Student: The target is the flagellar protein FliT from Burkholderiales: MSTSSPVLSQYQVIASISGRMLAAARSNHWDSVLTLADQYRNAIESLRKMNPLNGEDRLARQDLLAQILDDDAKLRDMASPELKRLGALLGQIKRQQSVLRTYSAQPAHSP

The starting antibody Fv, numbered sequentially along its heavy (HC) and light (LC) chains, is: VH: EVQLVQSGAEVKKPGSSVKVSCKASGGTFRKSLISWVRQAPGQGLEWMGVIILLLRNTNYAQKFQGRVTITADESTSTAYMELSSLRSEDTAVYYCARAPRQNFALDSWGQGTLVTVSS VL: NFMLTQPHSVSESPGKTVTISCTRSSGDVGVYFVQWYQQRPGSAPTTVIYENNERASGVPDRFSGSIDSSSNSASLTISGLKTEDEADYYCQSDDFLRYIIVFGGGTKLTVL

Predicted complex (target, then binder):
């Protein structure tokens, strides 16, 4: 099996983290959500350092991005009641969504 | 729900190879992670490797690196594990197991395939 | 890579509560998921607990999972112990950043 591009693999890492944050939030494990948020930020920063013009596996990239953005939206809705503990997380999610949307601008229209 | 059906038991000679199949039905095969796990008689579960179907990427446990190859055929929803240079200590039940997302929570297990390596 | 350490065996009487531990050697247990599998002799494993504390479909609520960050461990707790719970129990965790899965050595639960 050939390896996927570094950019596609990084989207997979980000999707894994976002899914885990959502699962932790559903289980009311907000300390785990905060711990995962640091890894989320680091993974996004690593993506920003990569060549964004890698077009390999465009459909797989769009599928992963859709998962990430959907997870982020759900997490944001669940985090609002915990604003005192999660204020930095909510800000981080908004910033990372902006970053991810920038990387998807070329192929990203409504699916 | 996903069901995993594996190929039948095999008897192999040392030095040969074995290829076990794992056919999935139900669920979305392409978005699955398929792991292969073996269990020697009286022993615990030992992870061999995984194929991440969305990425078409594999990762193998260090112990099996160079001897194991995991592949998949999306048109038949079937994963394969091939183990080469077989030795008697490779006698085990080989399981495939599926995770529906990248969370590695194995939610479906195949019935197991006994591979016996004897001279 | 990391290791998961389980006791080799545990035993307890019917109706009582047993706890099986699973200690992760590196990486914060709160970041990585722990799953628990039950295996009866001659059978494939079945999932009991996934994502630290979620029961798989059909698993009775007397089975529960938890994690403890201070000891970097997970626990499977079985209350109201029944003879049918006698089996081998494996914990499993991951390093999702490297696509690695690790199983614990397994714990034989005996119900006396």
């Amino acid at each position: 099996m050939s390896t996927s591009s570094p950019v596609l693999s990084q989207y997979q890492v980000i999707a894994s983290i976002s899914g885990r944050m959502l699962a932790a939030a559903r289980s009311n494990h907000w300390d785990s959500v905060l711990t995962l948020a640091d890894q989320y930020r680091n993974a996004i920063e690593s993506l920003r350092k990569m060549n964004p013009l890698n077009g390999e596996d465009r459909l797989a990239r769009q599928d992963l991005l859709a998962q990430i953005l959907d997870d982020d939206a759900k997490l944001r809705d669940m985090a609002s009641p915990e604003l005192k503990r999660l204020g930095a997380l909510l800000g981080q999610i908004k910033r990372q969504q902006s970053v991810l949307r920038t990387y998807s601008a070329q192929p990203a229209h409504s699916p | 729900e996903v069901q995993l059906v594996q190929s039948g038991a095999e008897v192999k000679k040392p030095g040969s190879s074995v290829k076990v199949s794992c056919k999935a039905s139900g669920g979305t095969f392409r978005k699955s992670l398929i792991s292969w796990v073996r269990q020697a008689p009286g022993q615990g579960l030992e992870w061999m490797g995984v194929i991440i179907l969305l990425l078409r990427n594999t990762n193998y446990a260090q112990k099996f690196q160079g001897r194991v190859t995991i592949t998949a055929d999306e048109s038949t929803s079937t994963a394969y594990m091939e183990l080469s240079s077989l030795r008697s200590e490779d006698t085990a039940v080989y399981y495939c197991a599926r995770a529906p997302r990248q969370n590695f929570a194995l939610d479906s297990w195949g019935q197991g395939t006994l591979v016996t390596v004897s001279s | 890579n990391f290791m998961l350490t389980q006791p080799h065996s545990v035993s307890e009487s019917p109706g009582k509560t047993v706890t099986i531990s699973c200690t992760r050697s590196s990486g914060d247990v709160g970041v990585y998921f722990v799953q628990w599998y039950q295996q009866r002799p001659g059978s494939a494993p079945t999932t009991v607990i996934y994502e630290n504390n979620e029961r798989a479909s059909g698993v009775p609520d007397r089975f529960s999972g938890s994690i403890d960050s201070s000891s970097n461990s997970a626990s499977l707790t079985i209350s109201g112990l029944k003879t049918e719970d006698e089996a081998d129990y494996y914990c499993q965790s991951d390093d999702f950043l490297r696509y690695i899965i690790v199983f614990g050595g397994g714990t034989k639960l005996t119900v006396l």

Tutor: All structures and outcomes here are predicted rather than measured, so real binding may differ.

Student: What do HC R30M and N57M do?

Tutor: HC R30 only grazes target A60, and HC N57 grazes target M1, S2 and S4. The pair is predicted to be tolerated, without benefit, so the parent stays. Neither methionine finds a firm contact, and HC R56 loses its salt bridge to target D57, suggesting these contacts matter little.

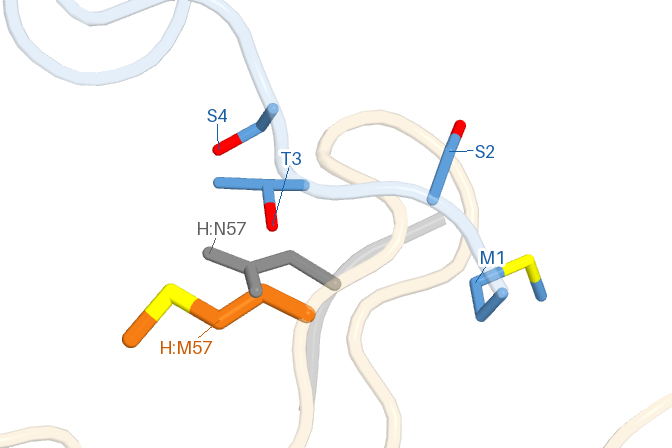
HC N57M is shown near target M1 to S4, with the old side chain gray, the new one orange and target residues blue. Dashes in these pictures mark polar contacts in a single prediction; only those that persist from model to model count as bonds in the text.

Student: And LC V31H with F96E?

Tutor: LC V31 rests on target L36, and LC F96 on target S16, I17 and R20. This candidate is predicted to destabilize the complex severely. It has no reliable pose, but placing polar groups at two hydrophobic contacts is a plausible cause.

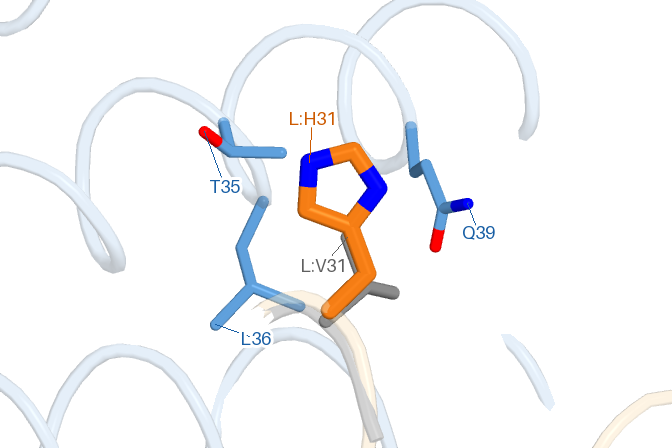
LC V31H is laid onto the parent's pose beside target T35, L36 and Q39.

Student: What about HC N57F with LC F96Q?

Tutor: The asparagine skims the target's N-terminus, while the phenylalanine covers target S16, I17 and R20. The candidate is predicted to bind far more weakly. Again no dependable pose emerges, and either change could be responsible.

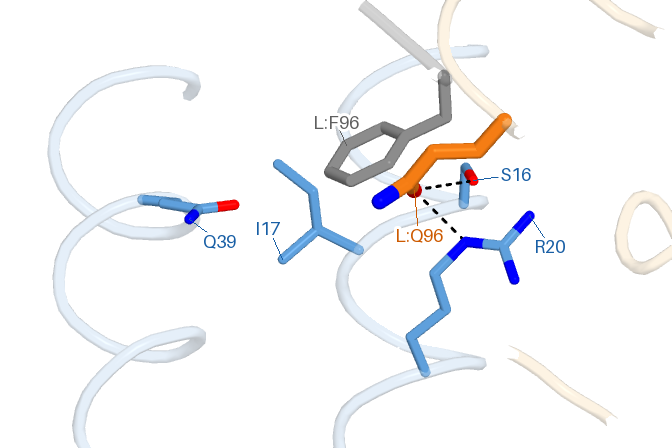
LC F96Q appears with target S16, I17, R20 and Q39.

Student: How do HC L55I and LC E54Q fare?

Tutor: HC L55 lies against target L8 and Q12; LC E54 has no lasting contact. Together the changes are predicted to stabilize the complex, and this becomes the parent. Isoleucine keeps both contacts, and glutamine brushes target S27. Hydrogen bonds to target S4 and R20 appear elsewhere, though the salt bridge to target D71 goes. The loops may settle better, but neither change can be credited alone.

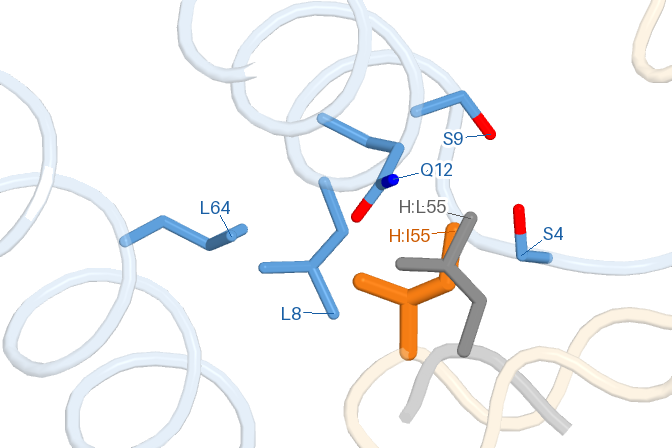
HC L55I is shown among target S4, L8, S9, Q12 and L64.

Student: What happens with LC Y32W and F33W?

Tutor: In CDR-L1, Y32 just reaches target R20, and F33 sits on target R20 and A23. The pair is predicted to be damaging. The tryptophans keep those contacts, but others with target S4, S27 and H29 disappear, perhaps because the bulkier rings displace the antibody.

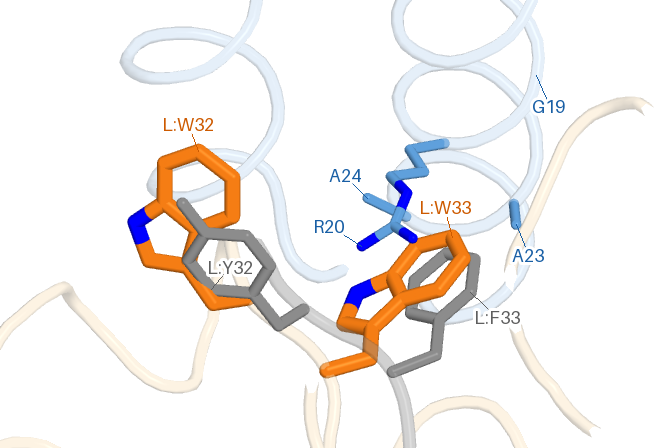
LC Y32W and F33W are drawn with target G19, R20, A23 and A24.

Student: And HC L54I with LC Y99L?

Tutor: HC L54 contacts target A60, D63 and L64. LC Y99 lies on target Q12 and hydrogen-bonds to the backbone of target S9. This candidate is predicted to bind more tightly and becomes the parent. Isoleucine retains only target L64, and leucine hardly reaches Q12. However, HC I52 now meets Q12 and HC R101 regains target D71, so the benefit may be indirect.

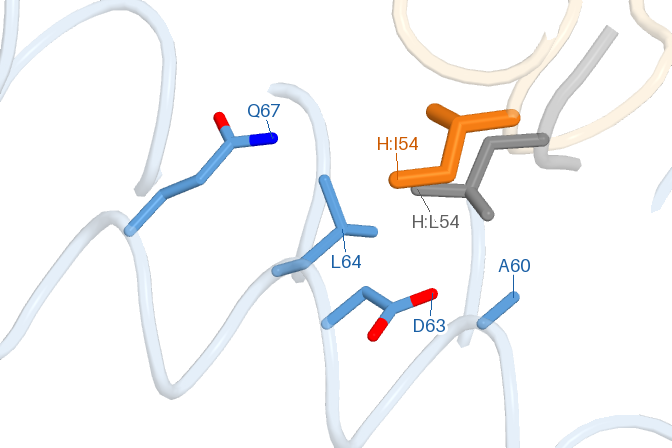
HC L54I appears beside target A60, D63, L64 and Q67.

Student: What does HC I55V do?

Tutor: This CDR-H2 isoleucine touches target L8 and Q12. Valine is predicted to be tolerated but no better, so the parent stays. Both contacts persist, suggesting that a smaller branched side chain suffices.

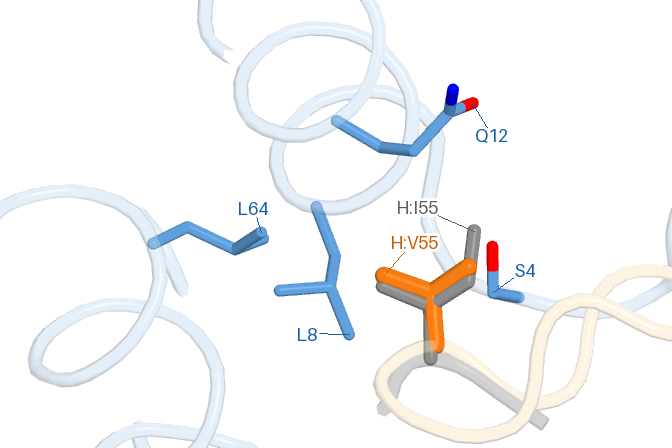
HC I55V is shown with target S4, L8, Q12 and L64.

Student: How about LC G30E?

Tutor: The glycine's backbone hydrogen-bonds to target S32. Glutamate is predicted to destabilize the complex. The bond gives way to a glancing contact, possibly because glycine allows a loop shape that a side chain hinders.

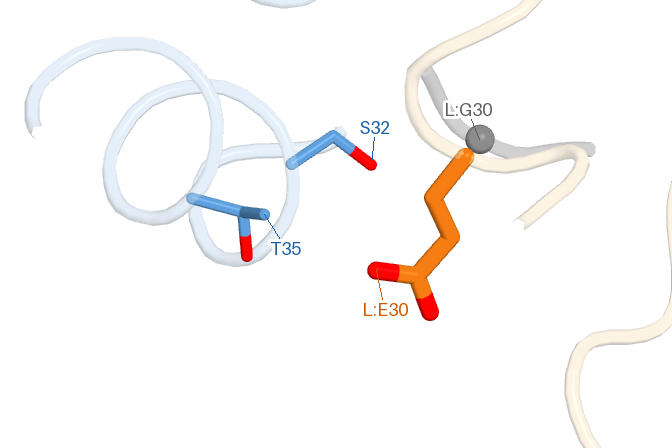
LC G30E is drawn beside target S32 and T35.

Student: And HC Q102P with LC V31I?

Tutor: HC Q102 leans on target Q12, and LC V31 on target T35 and L36. Predicted binding is about unchanged, and neither is carried forward. The contacts survive, and proline's backbone accepts a hydrogen bond from target S16, perhaps offset by one lost between HC R101 and target Q67.

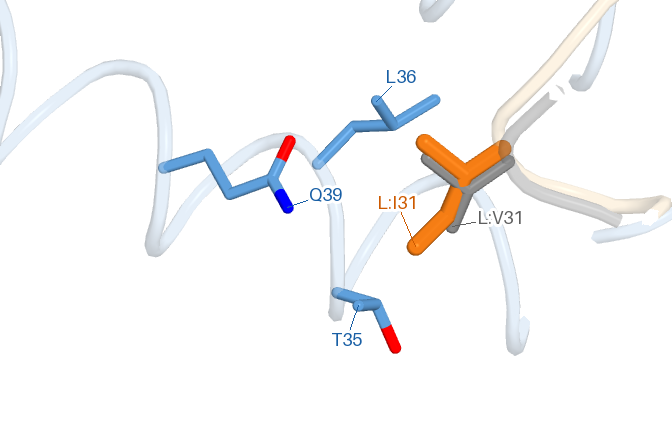
LC V31I appears with target T35, L36 and Q39.

Student: What about HC R101T with LC N53Q?

Tutor: HC R101, in CDR-H3, forms a salt bridge with target D71 and hydrogen-bonds to target Q67 and the A15 backbone. LC N53 bonds to target S27. The pair is predicted to be tolerated, leaving the parent in place. Threonine loses the arginine's contacts, while glutamine meets target S27 and bonds to H29. Either the arginine is dispensable or the gains compensate.

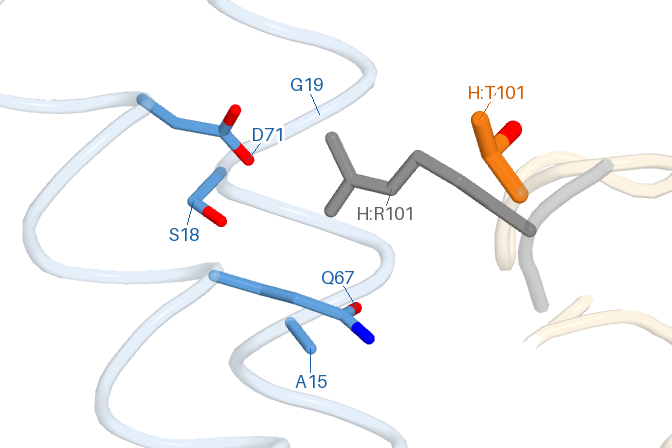
HC R101T is shown near target A15, Q67 and D71.

Student: How do HC I55H and LC D94Y fare?

Tutor: HC I55 rests on target L8 and Q12, and LC D94, in CDR-L3, pairs with target R20. The changes are predicted to be severely damaging. No trustworthy pose results, though tyrosine cannot supply the negative charge, and histidine may suit the aliphatic contact poorly.

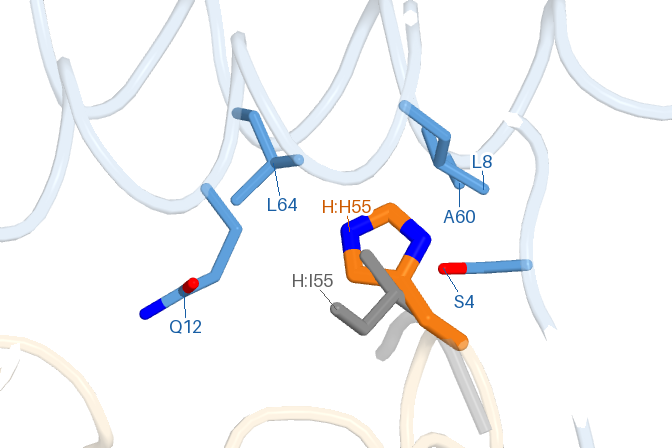
HC I55H is laid onto the parent's pose near target L8, Q12 and L64.

Student: What does LC F96Q do alone?

Tutor: In this parent, the ring lies against target I17 and R20. The candidate is predicted to bind more weakly. Glutamine reaches target S16 and R20 but loses I17, suggesting that this CDR-L3 position needs a hydrophobic surface.

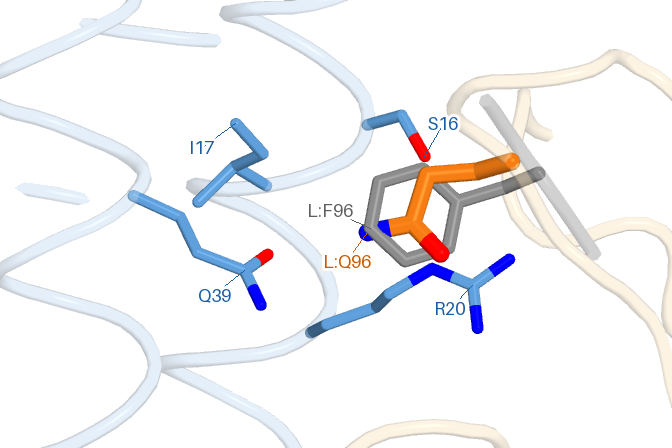
LC F96Q is drawn beside target S16, I17, R20 and Q39.

Student: And LC V31N?

Tutor: The valine nestles against target T35 and L36. Asparagine is predicted to destabilize the complex. It only skims these residues, probably because an amide matches their nonpolar surface less well than valine or isoleucine does.

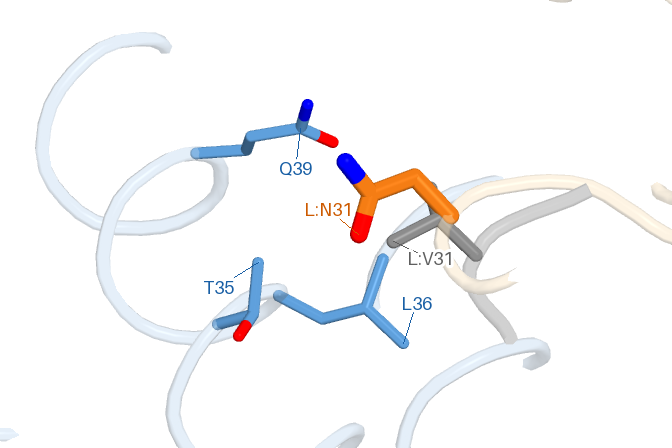
LC V31N is shown with target T35, L36 and Q39.

Student: What about LC F33H with D94G?

Tutor: LC F33 covers target R20 and A23, and LC D94 makes the salt bridge to R20. This candidate is predicted to bind far more weakly. Histidine keeps the ring's contacts, but glycine makes none, and hydrogen bonds to target S27, S32 and Q67 vanish. The missing charge is the likelier cause, although no candidate isolates it.

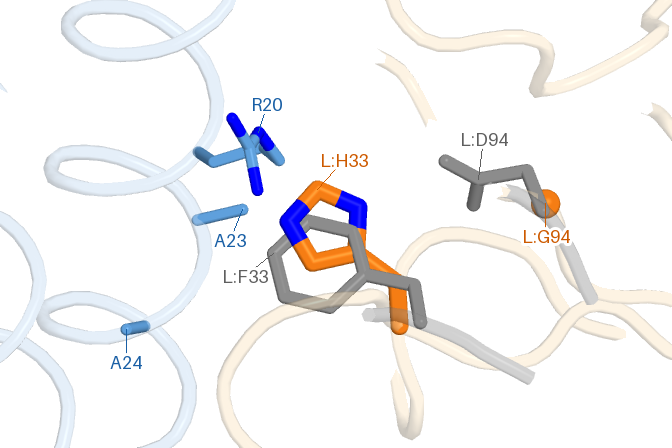
LC F33H and D94G appear with target R20, A23 and A24.

Student: What does LC F33A do?

Tutor: It removes that same ring from target R20 and A23. The change is predicted to be advantageous and is kept. Alanine still touches R20, and HC Q102 gains contacts with target Q12, A15 and L64, although LC G30 and N53 lose hydrogen bonds to target S32 and S27. Less bulk may let CDR-H3 sit closer.

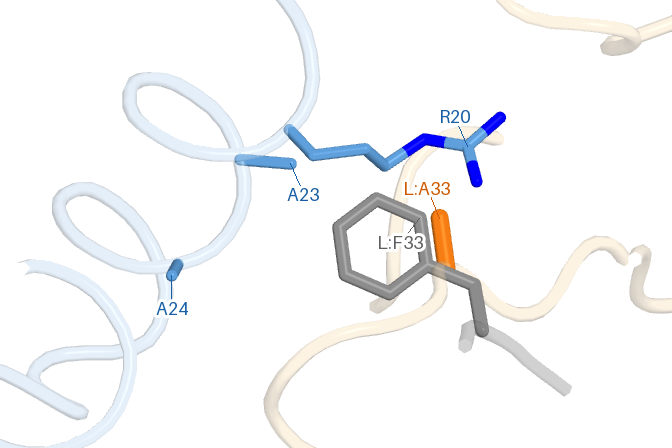
LC F33A is drawn with target R20, A23 and A24.

Student: Which candidate is best overall?

Tutor: That one, carrying HC L54I and L55I with LC F33A, E54Q and Y99L. It is predicted to bind far more tightly than the start, with moderate confidence in the modelled interface. Its sequence is: VH: EVQLVQSGAEVKKPGSSVKVSCKASGGTFRKSLISWVRQAPGQGLEWMGVIILIIRNTNYAQKFQGRVTITADESTSTAYMELSSLRSEDTAVYYCARAPRQNFALDSWGQGTLVTVSS VL: NFMLTQPHSVSESPGKTVTISCTRSSGDVGVYAVQWYQQRPGSAPTTVIYENNQRASGVPDRFSGSIDSSSNSASLTISGLKTEDEADYYCQSDDFLRLIIVFGGGTKLTVL

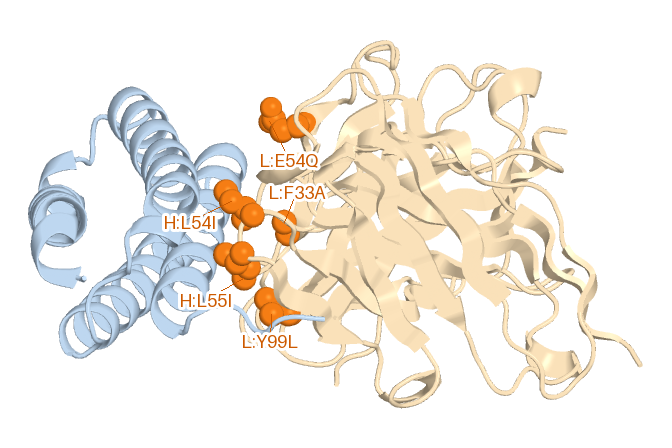
The whole complex shows the target in pale blue and the binder in pale orange, with side chains that differ from the start as orange spheres.

Student: So what does this target want from a binder?

Tutor: The predictions favor branched aliphatic side chains at HC 54 and 55, against target L64, L8 and Q12, and at LC 31, against target T35 and L36. Around target R20, they favor phenylalanine at LC 96, a small residue at LC 33 and probably aspartate at LC 94. Glycine is preferred to glutamate at LC 30, whereas HC 101 and 102 appear more forgiving. They argue against polar replacements at LC 31 and 96 and, from paired changes only, against extra bulk at LC 32 and 33 or removing the charge at LC 94.